Engineer: The target is a bacterial CarboxypepD_reg-like domain-containing protein.

Target sequence: MRFKITFFISFFFCIFSAFGQRTLSGKTIDQFLESAIGITIFDKDTTKIGQSDLNGYFQIELPKETDTLIFAGVGYEWATIAVPKECKNLELVLFMASTYDFMSPKKVDRLRKKEFEKLSELHTQAFQKGIFKTEKPCAIRKFEPDFPELDKIRRQHKLTKKEIKTKFKELKIGDIIKVPTQTWSAYTNGTDFGCLITGMVIGKNKKKRGYNLIIKVTDNLCEKDKAIYNGNPVKIGDSITHNMKYFKIITE

Starting nanobody, numbered sequentially along the chain: QVQLVETGGGLVQAGGSLRLSCAASGSTSSVYSYGWFRQAPGKEREFVATIAAKLDFTYYADSVKGRFTISRDNGKNMVYLQMHSLKPEDTAIYYCAADKGRRLPTRPGYNYWGQGTQVTVSS

In silico complex, binder last:
């Protein structure tokens, strides 16, 4: 008799956890509504606390005060989830990562945001097909850009003609301002647009093409020696000419 | 802005070992993953290994699994590739890469790249 071993399911026993625990169950799927297998679950301290099974199901124990989980897998966009205390069944769609070769940072985040915006419809479809049990998501997810500095600069990009004229009149020689620049990218074909330099106003003029500030660079928030303005590298001590038409200055 | 500098390449006999190092500098707190890729003459750049910067998560190409180990030291902003049982087929320029996306890429879509270090395995 070769095998008399009764297999005991020894790993079904939950690990006894510290006081103040709660159980969270759920399911992970991809954007094609297929099970997302082998998704690893981490807490906010990056400790592994669980993994999805062959059918995309998971069950984990976590401290009652835990409010953040990270769902990660090879080939997926990771998800950081704010988990409400009352959430007991967390059903997630995880997007398979796309390649972004030869794309600008702006285009990458625009395309990623477009895919993320499908999340609500995908959840509804999963519920209608009986893949998810809950019609409304237990947690609200936010889009997280790869290049978050670009959104900050875009929001401050546009001034009206009146605002430009007013700020030009108000600025004095010696004033300290922040100006958006291009950043030298690690991509072979591009400069990145997502950082600020700090400079002192050393001159002002109005030409037929608009209101210009001559700025001596005093600090570089763009990583040292990587700032680019009008196609040229910029370093501390350089003078640049900024046309107020193109980028909003920051006086704070 | 992340700069990556590889070191530790060289000439080694088949069956030997090398350890590649990658020094990361700049905005490293925004990096989610590091990877090693290699390119032999006349071939496409090939995935070798990847490691999450902030999680205990690694992945290897089948051709190097069990022979190569990727690791990191976040305190020093270093990524390592320990290579054992080297074969002539491992001869290539090895590149370190870093990505700001919350993912573990296995294709050459990383945001930042080093200049590479040559590994030559003699038969």
């Amino acid at each position: 008799m070769r095998f008399k071993i009764t297999f005991f399911i020894s790993f079904f026993f939950c690990i006894f956890s510290a006081f103040g625990q709660r159980t969270l169950s759920g399911k992970t799927i991809d954007q094609f509504l297929e099970s997302a297998i082998g998704i690893t679950i981490f807490d906010k301290d990056t400790t592994k606390i669980g993994q999805s099974d062959l059918n995309g199901y998971f069950q984990i124990e976590l401290p009652k005060e835990t409010d953040t989980l990270i769902f990660a897998g090879v080939g997926y966009e990771w998800a950081t989830i704010a988990v409400p205390k009352e959430c007991k069944n967390l059903e997630l769609v995880l997007f398979m990562a796309s390649t972004y070769d030869f794309m600008s940072p702006k285009k990458v985040d625009r395309l990623r945001k477009k895919e993320f915006e499908k999340l609500s419809e995908l959840h509804t479809q999963a519920f209608q097909k009986g893949i998810f049990k809950t019609e409304k998501p237990c947690a609200i997810r936010k889009f997280e850009p790869d290049f978050p500095e670009l959104d900050k600069i875009r929001r401050q990009h546009k001034l009206t003609k009146k605002e430009i004229k007013t700020k030009f009149k108000e600025l004095k020689i010696g004033d300290i301002i922040k100006v958006p620049t291009q950043t030298w990218s690690a991509y072979t074909n591009g400069t990145d647009f997502g950082c600020l330099i700090t400079g002192m106003v050393i001159g002002k003029n109005k030409k037929k093409r608009g209101y210009n500030l001559i700025i001596k660079v005093t600090d570089n928030l763009c990583e040292k020696d990587k700032a680019i303005y009008n196609g040229n590298p910029v370093k501390i001590g350089d003078s640049i000419t900024h046309n107020m038409k193109y980028f909003k200055i920051i006086t704070e | 802005q992340v700069q990556l500098v590889e070191t530790g390449g060289g000439l080694v006999q088949a069956g030997g070992s090398l350890r590649l190092s990658c020094a990361a500098s700049g905005s490293t707190s925004s990096v989610y993953s590091y990877g090693w890729f290699r390119q032999a003459p006349g071939k496409e750049r090939e995935f070798v290994a990847t490691i999450a910067a902030k999680l205990d998560f690694t992945y290897y190409a089948d051709s190097v699994k069990g022979r190569f180990t990727i690791s990191r030291d976040n305190g020093k902003n270093m990524v390592y590739l320990q290579m054992h049982s080297l074969k002539p087929e491992d001869t290539a320029i090895y590149y370190c890469a870093a990505d700001k996306g919350r993912r573990l890429p296995t294709r050459p879509g990383y945001n930042y790249w080093g200049q590479g270090t040559q590994v030559t395995v003699s038969s």

Analyst: Every structure and outcome here is a computer prediction, with nothing measured at the bench.

Engineer: What happens with Tyr32 to Lys in the binder's CDR1?

Analyst: It is predicted to boost binding, so this variant becomes the current lead. Lysine rests against target Trp78 as tyrosine does, while binder Arg103 loses its salt bridge to target Glu77. These contacts don't explain the gain.

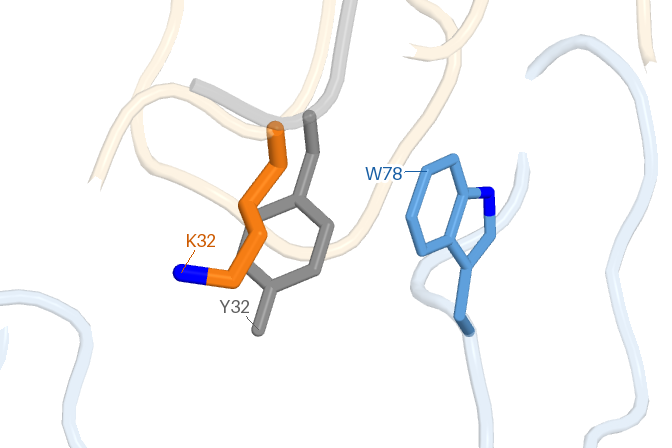
Tyr32 to Lys beside target Trp78, with the old side chain gray, the new one orange and target residues blue. These views use one predicted model apiece and draw its polar contacts as dashes; the text goes by what most predictions agree on, which may be fewer bonds.

Engineer: How about Tyr59 to Phe in CDR2 with Arg103 to Leu in CDR3?

Analyst: That variant ranks far lower, with no reliable pose. In the current lead, Tyr59 touches target Val74, and Arg103 contacts target Ala97 and pairs with Asp146. Leucine cannot form that salt bridge, a plausible cost, though the tyrosine's hydroxyl goes too.

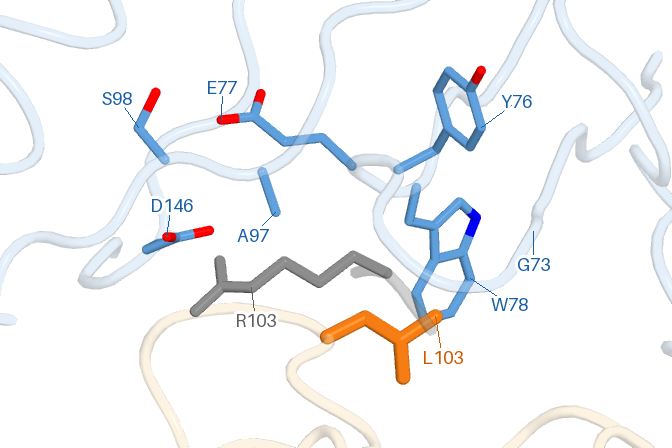
Arg103 to Leu near target Glu77, Ala97 and Asp146.

Engineer: And Ala52 to Asp and Leu55 to Val in CDR2, plus Tyr112 to Leu in CDR3?

Analyst: The model makes it far less likely to bind and cannot place it confidently. Ala52 sits against target Trp78, and Leu55 nestles among target Phe42, Thr46, Ile70 and Trp78. Aspartate brings charge to this oily patch, and valine has less reach. Leucine also cannot keep Tyr112's hydrogen bond to the backbone of target Tyr187. Any of these could matter.

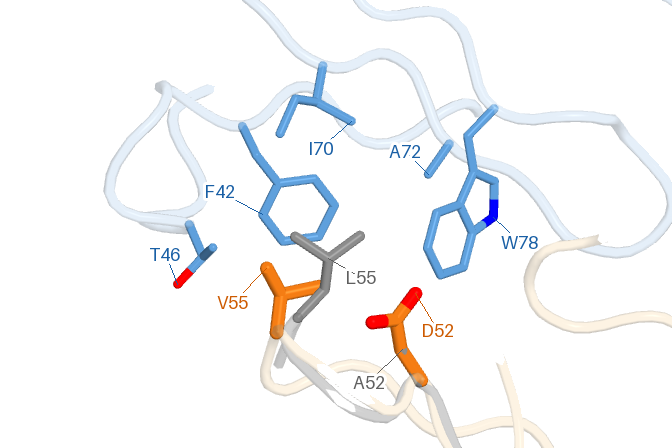
Leu55 to Val and Ala52 to Asp, laid onto the earlier pose near target Phe42, Ile70 and Trp78.

Engineer: What about Phe57 to Ser in CDR2 with Arg102 to Leu in CDR3?

Analyst: It comes out far behind in the prediction, without a trustworthy pose. Phe57 covers target Phe42, Ala72, Gly73 and Val74, which small, polar serine is unlikely to manage. Arg102 lies against target Trp78, makes a backbone hydrogen bond with it and forms a salt bridge with Glu144. Leucine could keep the backbone bond but lacks the charge.

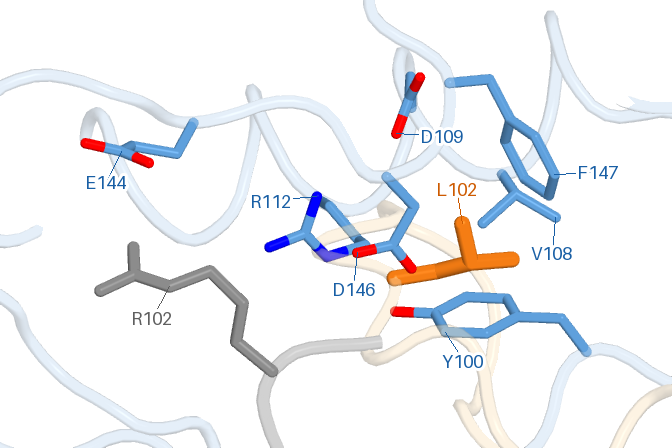
Arg102 to Leu, laid onto the earlier pose near target Glu144, Asp146 and Phe147.

Engineer: Suppose Tyr59 to Phe comes with Leu104 to Ala in CDR3?

Analyst: This is expected to be a weaker binder. Phe59 still meets target Val74. Ala104 touches target Trp78 but lacks Leu104's backbone hydrogen bond to target Gly75. Binder Lys54 gains a backbone hydrogen bond to target Thr46, and Lys32 leaves Trp78. The loop may sit less well with alanine, but neither mutation is isolated.

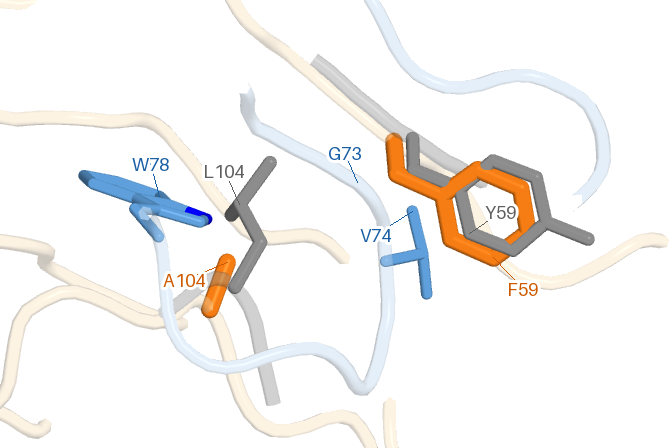
Leu104 to Ala and Tyr59 to Phe near target Gly73, Val74 and Trp78.

Engineer: How do Ser27 to Lys in CDR1, Phe57 to Tyr and Arg103 to Tyr fare?

Analyst: Together they are predicted to diminish binding sharply, and no dependable pose emerges. Ser27 only grazes target Asp192. The likelier costs are a hydroxyl added to Phe57's largely nonpolar contact and the loss of Arg103's charge beside target Asp146.

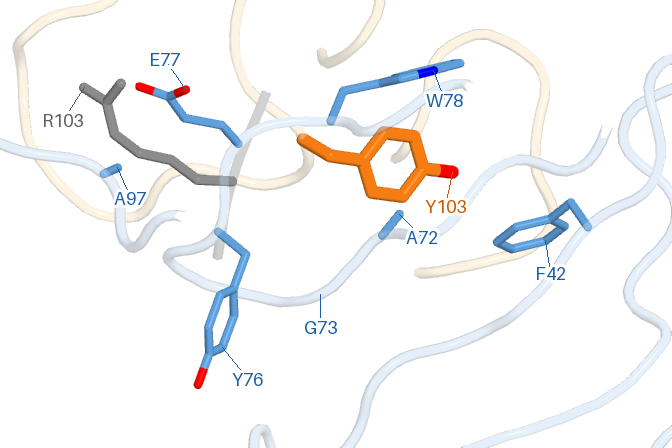
Arg103 to Tyr near target Glu77, Trp78 and Ala97.

Engineer: What of Gly101 to Arg with Arg103 to Asn, both in CDR3?

Analyst: The pair ranks far lower, its placement uncertain. Gly101 just brushes target Asp146, and neutral asparagine cannot replace Arg103's salt bridge to that residue. An arginine two positions away apparently does not compensate, and may itself crowd the loop.

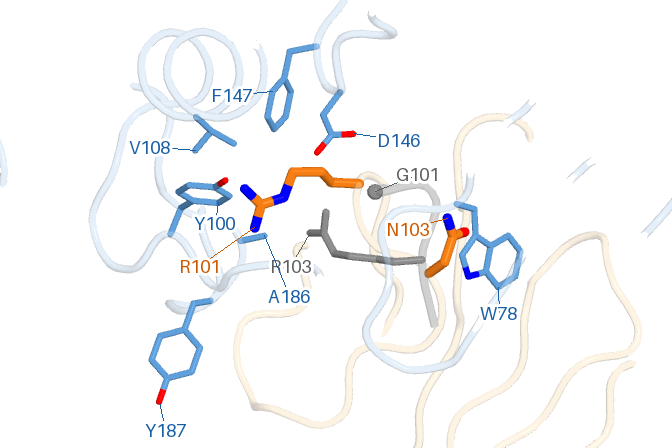
Arg103 to Asn and Gly101 to Arg near target Trp78, Asp146 and Phe147.

Engineer: And Tyr59 to Phe with Pro108 to Ala in CDR3?

Analyst: By the model, it is much less likely to bind, with no convincing pose. Pro108 hardly reaches target Asp101, and phenylalanine should still suit target Val74, so contacts offer little explanation. Phe59 recurs in lower-ranked variants, though always alongside another mutation.

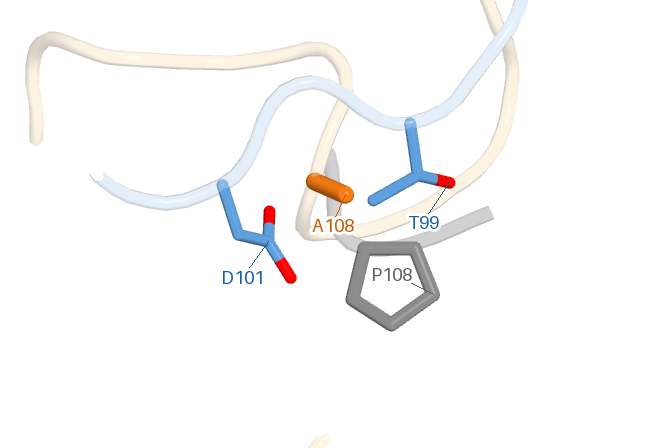
Pro108 to Ala near target Thr99 and Asp101.

Engineer: What does Tyr59 to Leu do with Tyr110 to Ile in CDR3?

Analyst: It comes out about level, so the current lead stays. Leu59 keeps the contact with target Val74, and Ile110 meets target Val108 and Phe147, where tyrosine has no lasting contact. The pose shifts: Lys54 hydrogen-bonds to target Thr46, and Phe57 reaches target Trp78 as Lys32 leaves it. Added contacts need not raise the ranking.

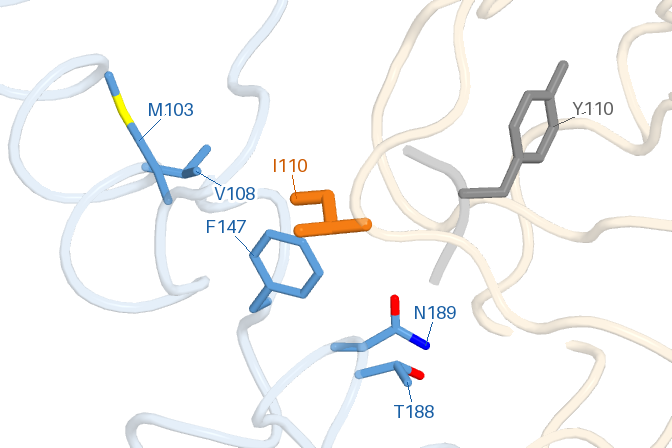
Tyr110 to Ile near target Val108 and Phe147, with the old binder laid onto the new pose.

Engineer: How about Pro108 to Gly with Asn111 to Trp in CDR3?

Analyst: This is expected to be a stronger binder, and both mutations enter the current lead. Asn111 has no persistent contact, whereas tryptophan lies against target Val108, Phe147 and Gly190. Gly108 gives up proline's faint touch on target Asp101. The pose moves, Arg103 regains target Glu77, and Lys32 leaves Trp78. Plausibly the large ring buries nonpolar surface while glycine lets the loop adjust.

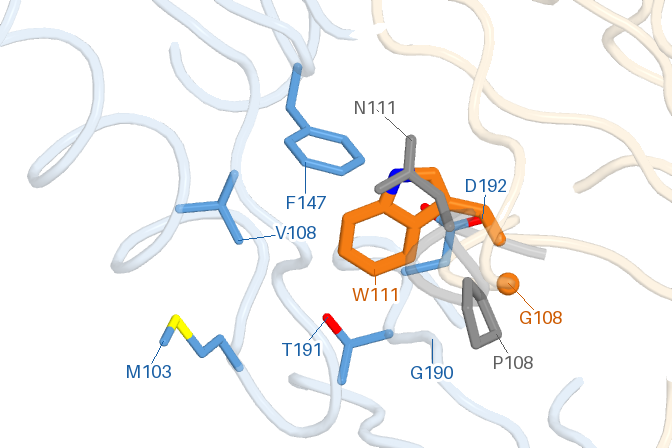
Asn111 to Trp and Pro108 to Gly near target Val108, Phe147 and Gly190.

Engineer: What about Tyr59 to Val, Leu104 to Gly and Tyr110 to Gln?

Analyst: They fall far behind in the prediction, leaving the pose unresolved. In the current lead, Tyr59 touches target Val74, Leu104 rests on target Trp78 and Tyr110 skims target Thr188. Shortening the first and removing the second side chain may strip away hydrophobic packing, though the effects cannot be separated.

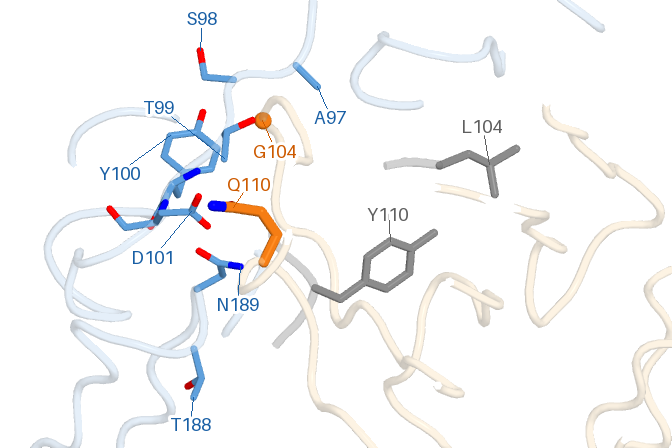
Leu104 to Gly and Tyr110 to Gln, laid onto the earlier pose near target Tyr100, Asp101 and Thr188.

Engineer: And Phe57 to Ile with Lys100 to Ile in CDR3?

Analyst: The variant ranks higher and becomes the current lead. Ile57 keeps target Phe42 and Ala72 but lets go of Gly73 and Val74. Ile100 retains target Phe147 and adds Asp146, giving up lysine's salt bridge to Glu149. Binder Gly109 gains a backbone hydrogen bond to target Asp101. That bond may help, and evidently neither the ring nor the charge is indispensable.

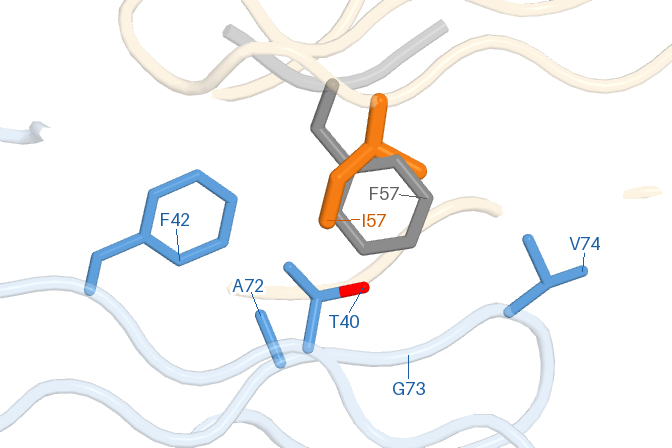
Phe57 to Ile near target Phe42, Ala72, Gly73 and Val74.

Engineer: What if Gly108 to Pro is the only mutation?

Analyst: That reversion is predicted to diminish binding greatly, so glycine stays. Proline regains only a glancing contact with target Asp101. The pose shifts, breaking Arg103's salt bridge to target Glu77 and Gly109's hydrogen bond to Asp101. Glycine has no steady target contact, so it probably allows a backbone shape that proline's ring forbids.

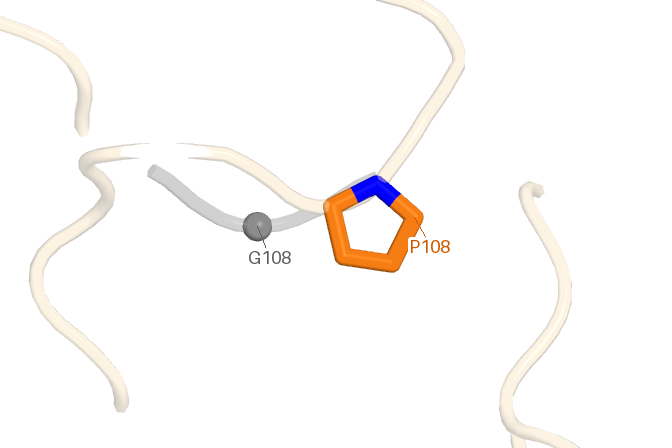
Gly108 to Pro, with no target residue close enough to be drawn.

Engineer: How does Ala52 to Val with Arg103 to Tyr do?

Analyst: It is expected to be a far weaker binder, and the model settles on no clear pose. Valine may crowd target Trp78 where alanine fits. Arg103 now bridges target Glu77 and Asp146, despite the like charge of target Arg112 nearby, and tyrosine can form neither salt bridge.

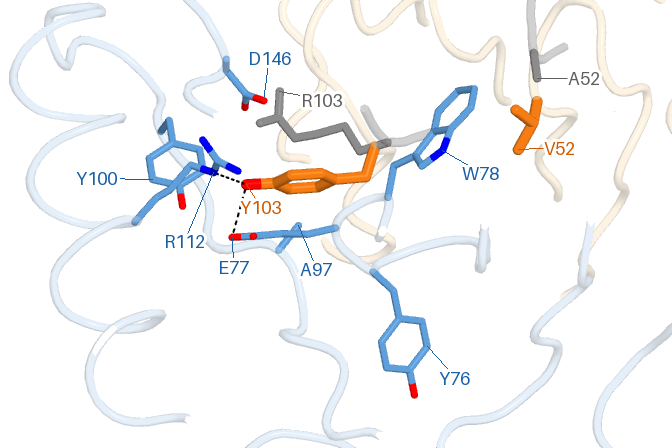
Arg103 to Tyr and Ala52 to Val near target Glu77, Trp78 and Asp146.

Engineer: What about Ile57 to Leu, Ile100 to Arg and Pro105 to Ile in CDR3?

Analyst: The model finds this more likely to bind, and all three carry forward. Leu57 keeps target Ala72 and trades Phe42 for Gly73. Arg100 stays on target Phe147, hydrogen-bonds to the backbone of Asp146 and restores the salt bridge with Glu149. Ile105 lightly touches target Ala97 and Thr99, where proline has no regular contact, and Arg103 packs against target Glu77. Arginine's mix of packing and charge is an appealing explanation, but no variant isolates it.

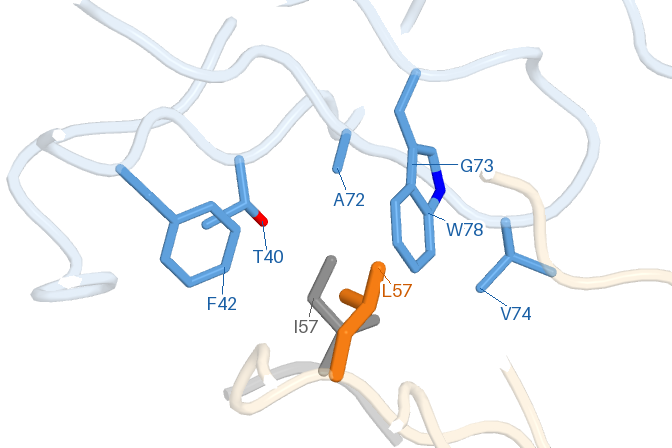
Ile57 to Leu near target Phe42, Ala72 and Gly73.

Engineer: Which design is best overall?

Analyst: That last variant, which ranks far above the start and has a confidently predicted interface. It carries Lys32, Leu57, Arg100, Ile105, Gly108 and Trp111.

Final sequence: QVQLVETGGGLVQAGGSLRLSCAASGSTSSVKSYGWFRQAPGKEREFVATIAAKLDLTYYADSVKGRFTISRDNGKNMVYLQMHSLKPEDTAIYYCAADRGRRLITRGGYWYWGQGTQVTVSS

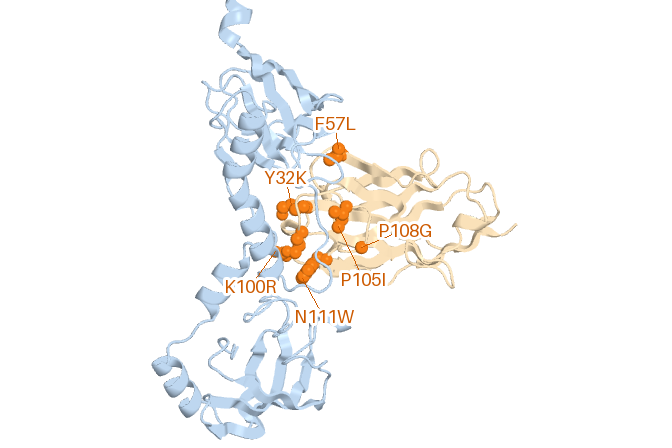
The final complex, with the target pale blue, the binder pale orange and side chains that differ from the start as orange spheres.

Engineer: So what does this target want from a binder?

Analyst: The predictions favor nonpolar packing on and around target Trp78: small Ala52, Leu55 reaching Phe42 and Ile70, an aliphatic residue at 57 over Ala72, and Tyr59 and Leu104 against Val74. Backbone hydrogen bonds from Arg102 to target Trp78 and Leu104 to target Gly75 help hold CDR3 in place.

They also favor positive charge facing the target's acids, with Arg100 at Glu149, Arg102 at Glu144, and Arg103 between Glu77 and Asp146. Trp111 adds a broad ring against target Pro105 and Phe147, with glycine at binder position 108.

The clearest thing to avoid is proline at 108 in this remodelled loop. Replacing Arg102 or Arg103, enlarging Ala52, shrinking Leu55 or Leu104, and placing a hydroxyl at 57 also look unfavorable, although each appears only in combination with other mutations.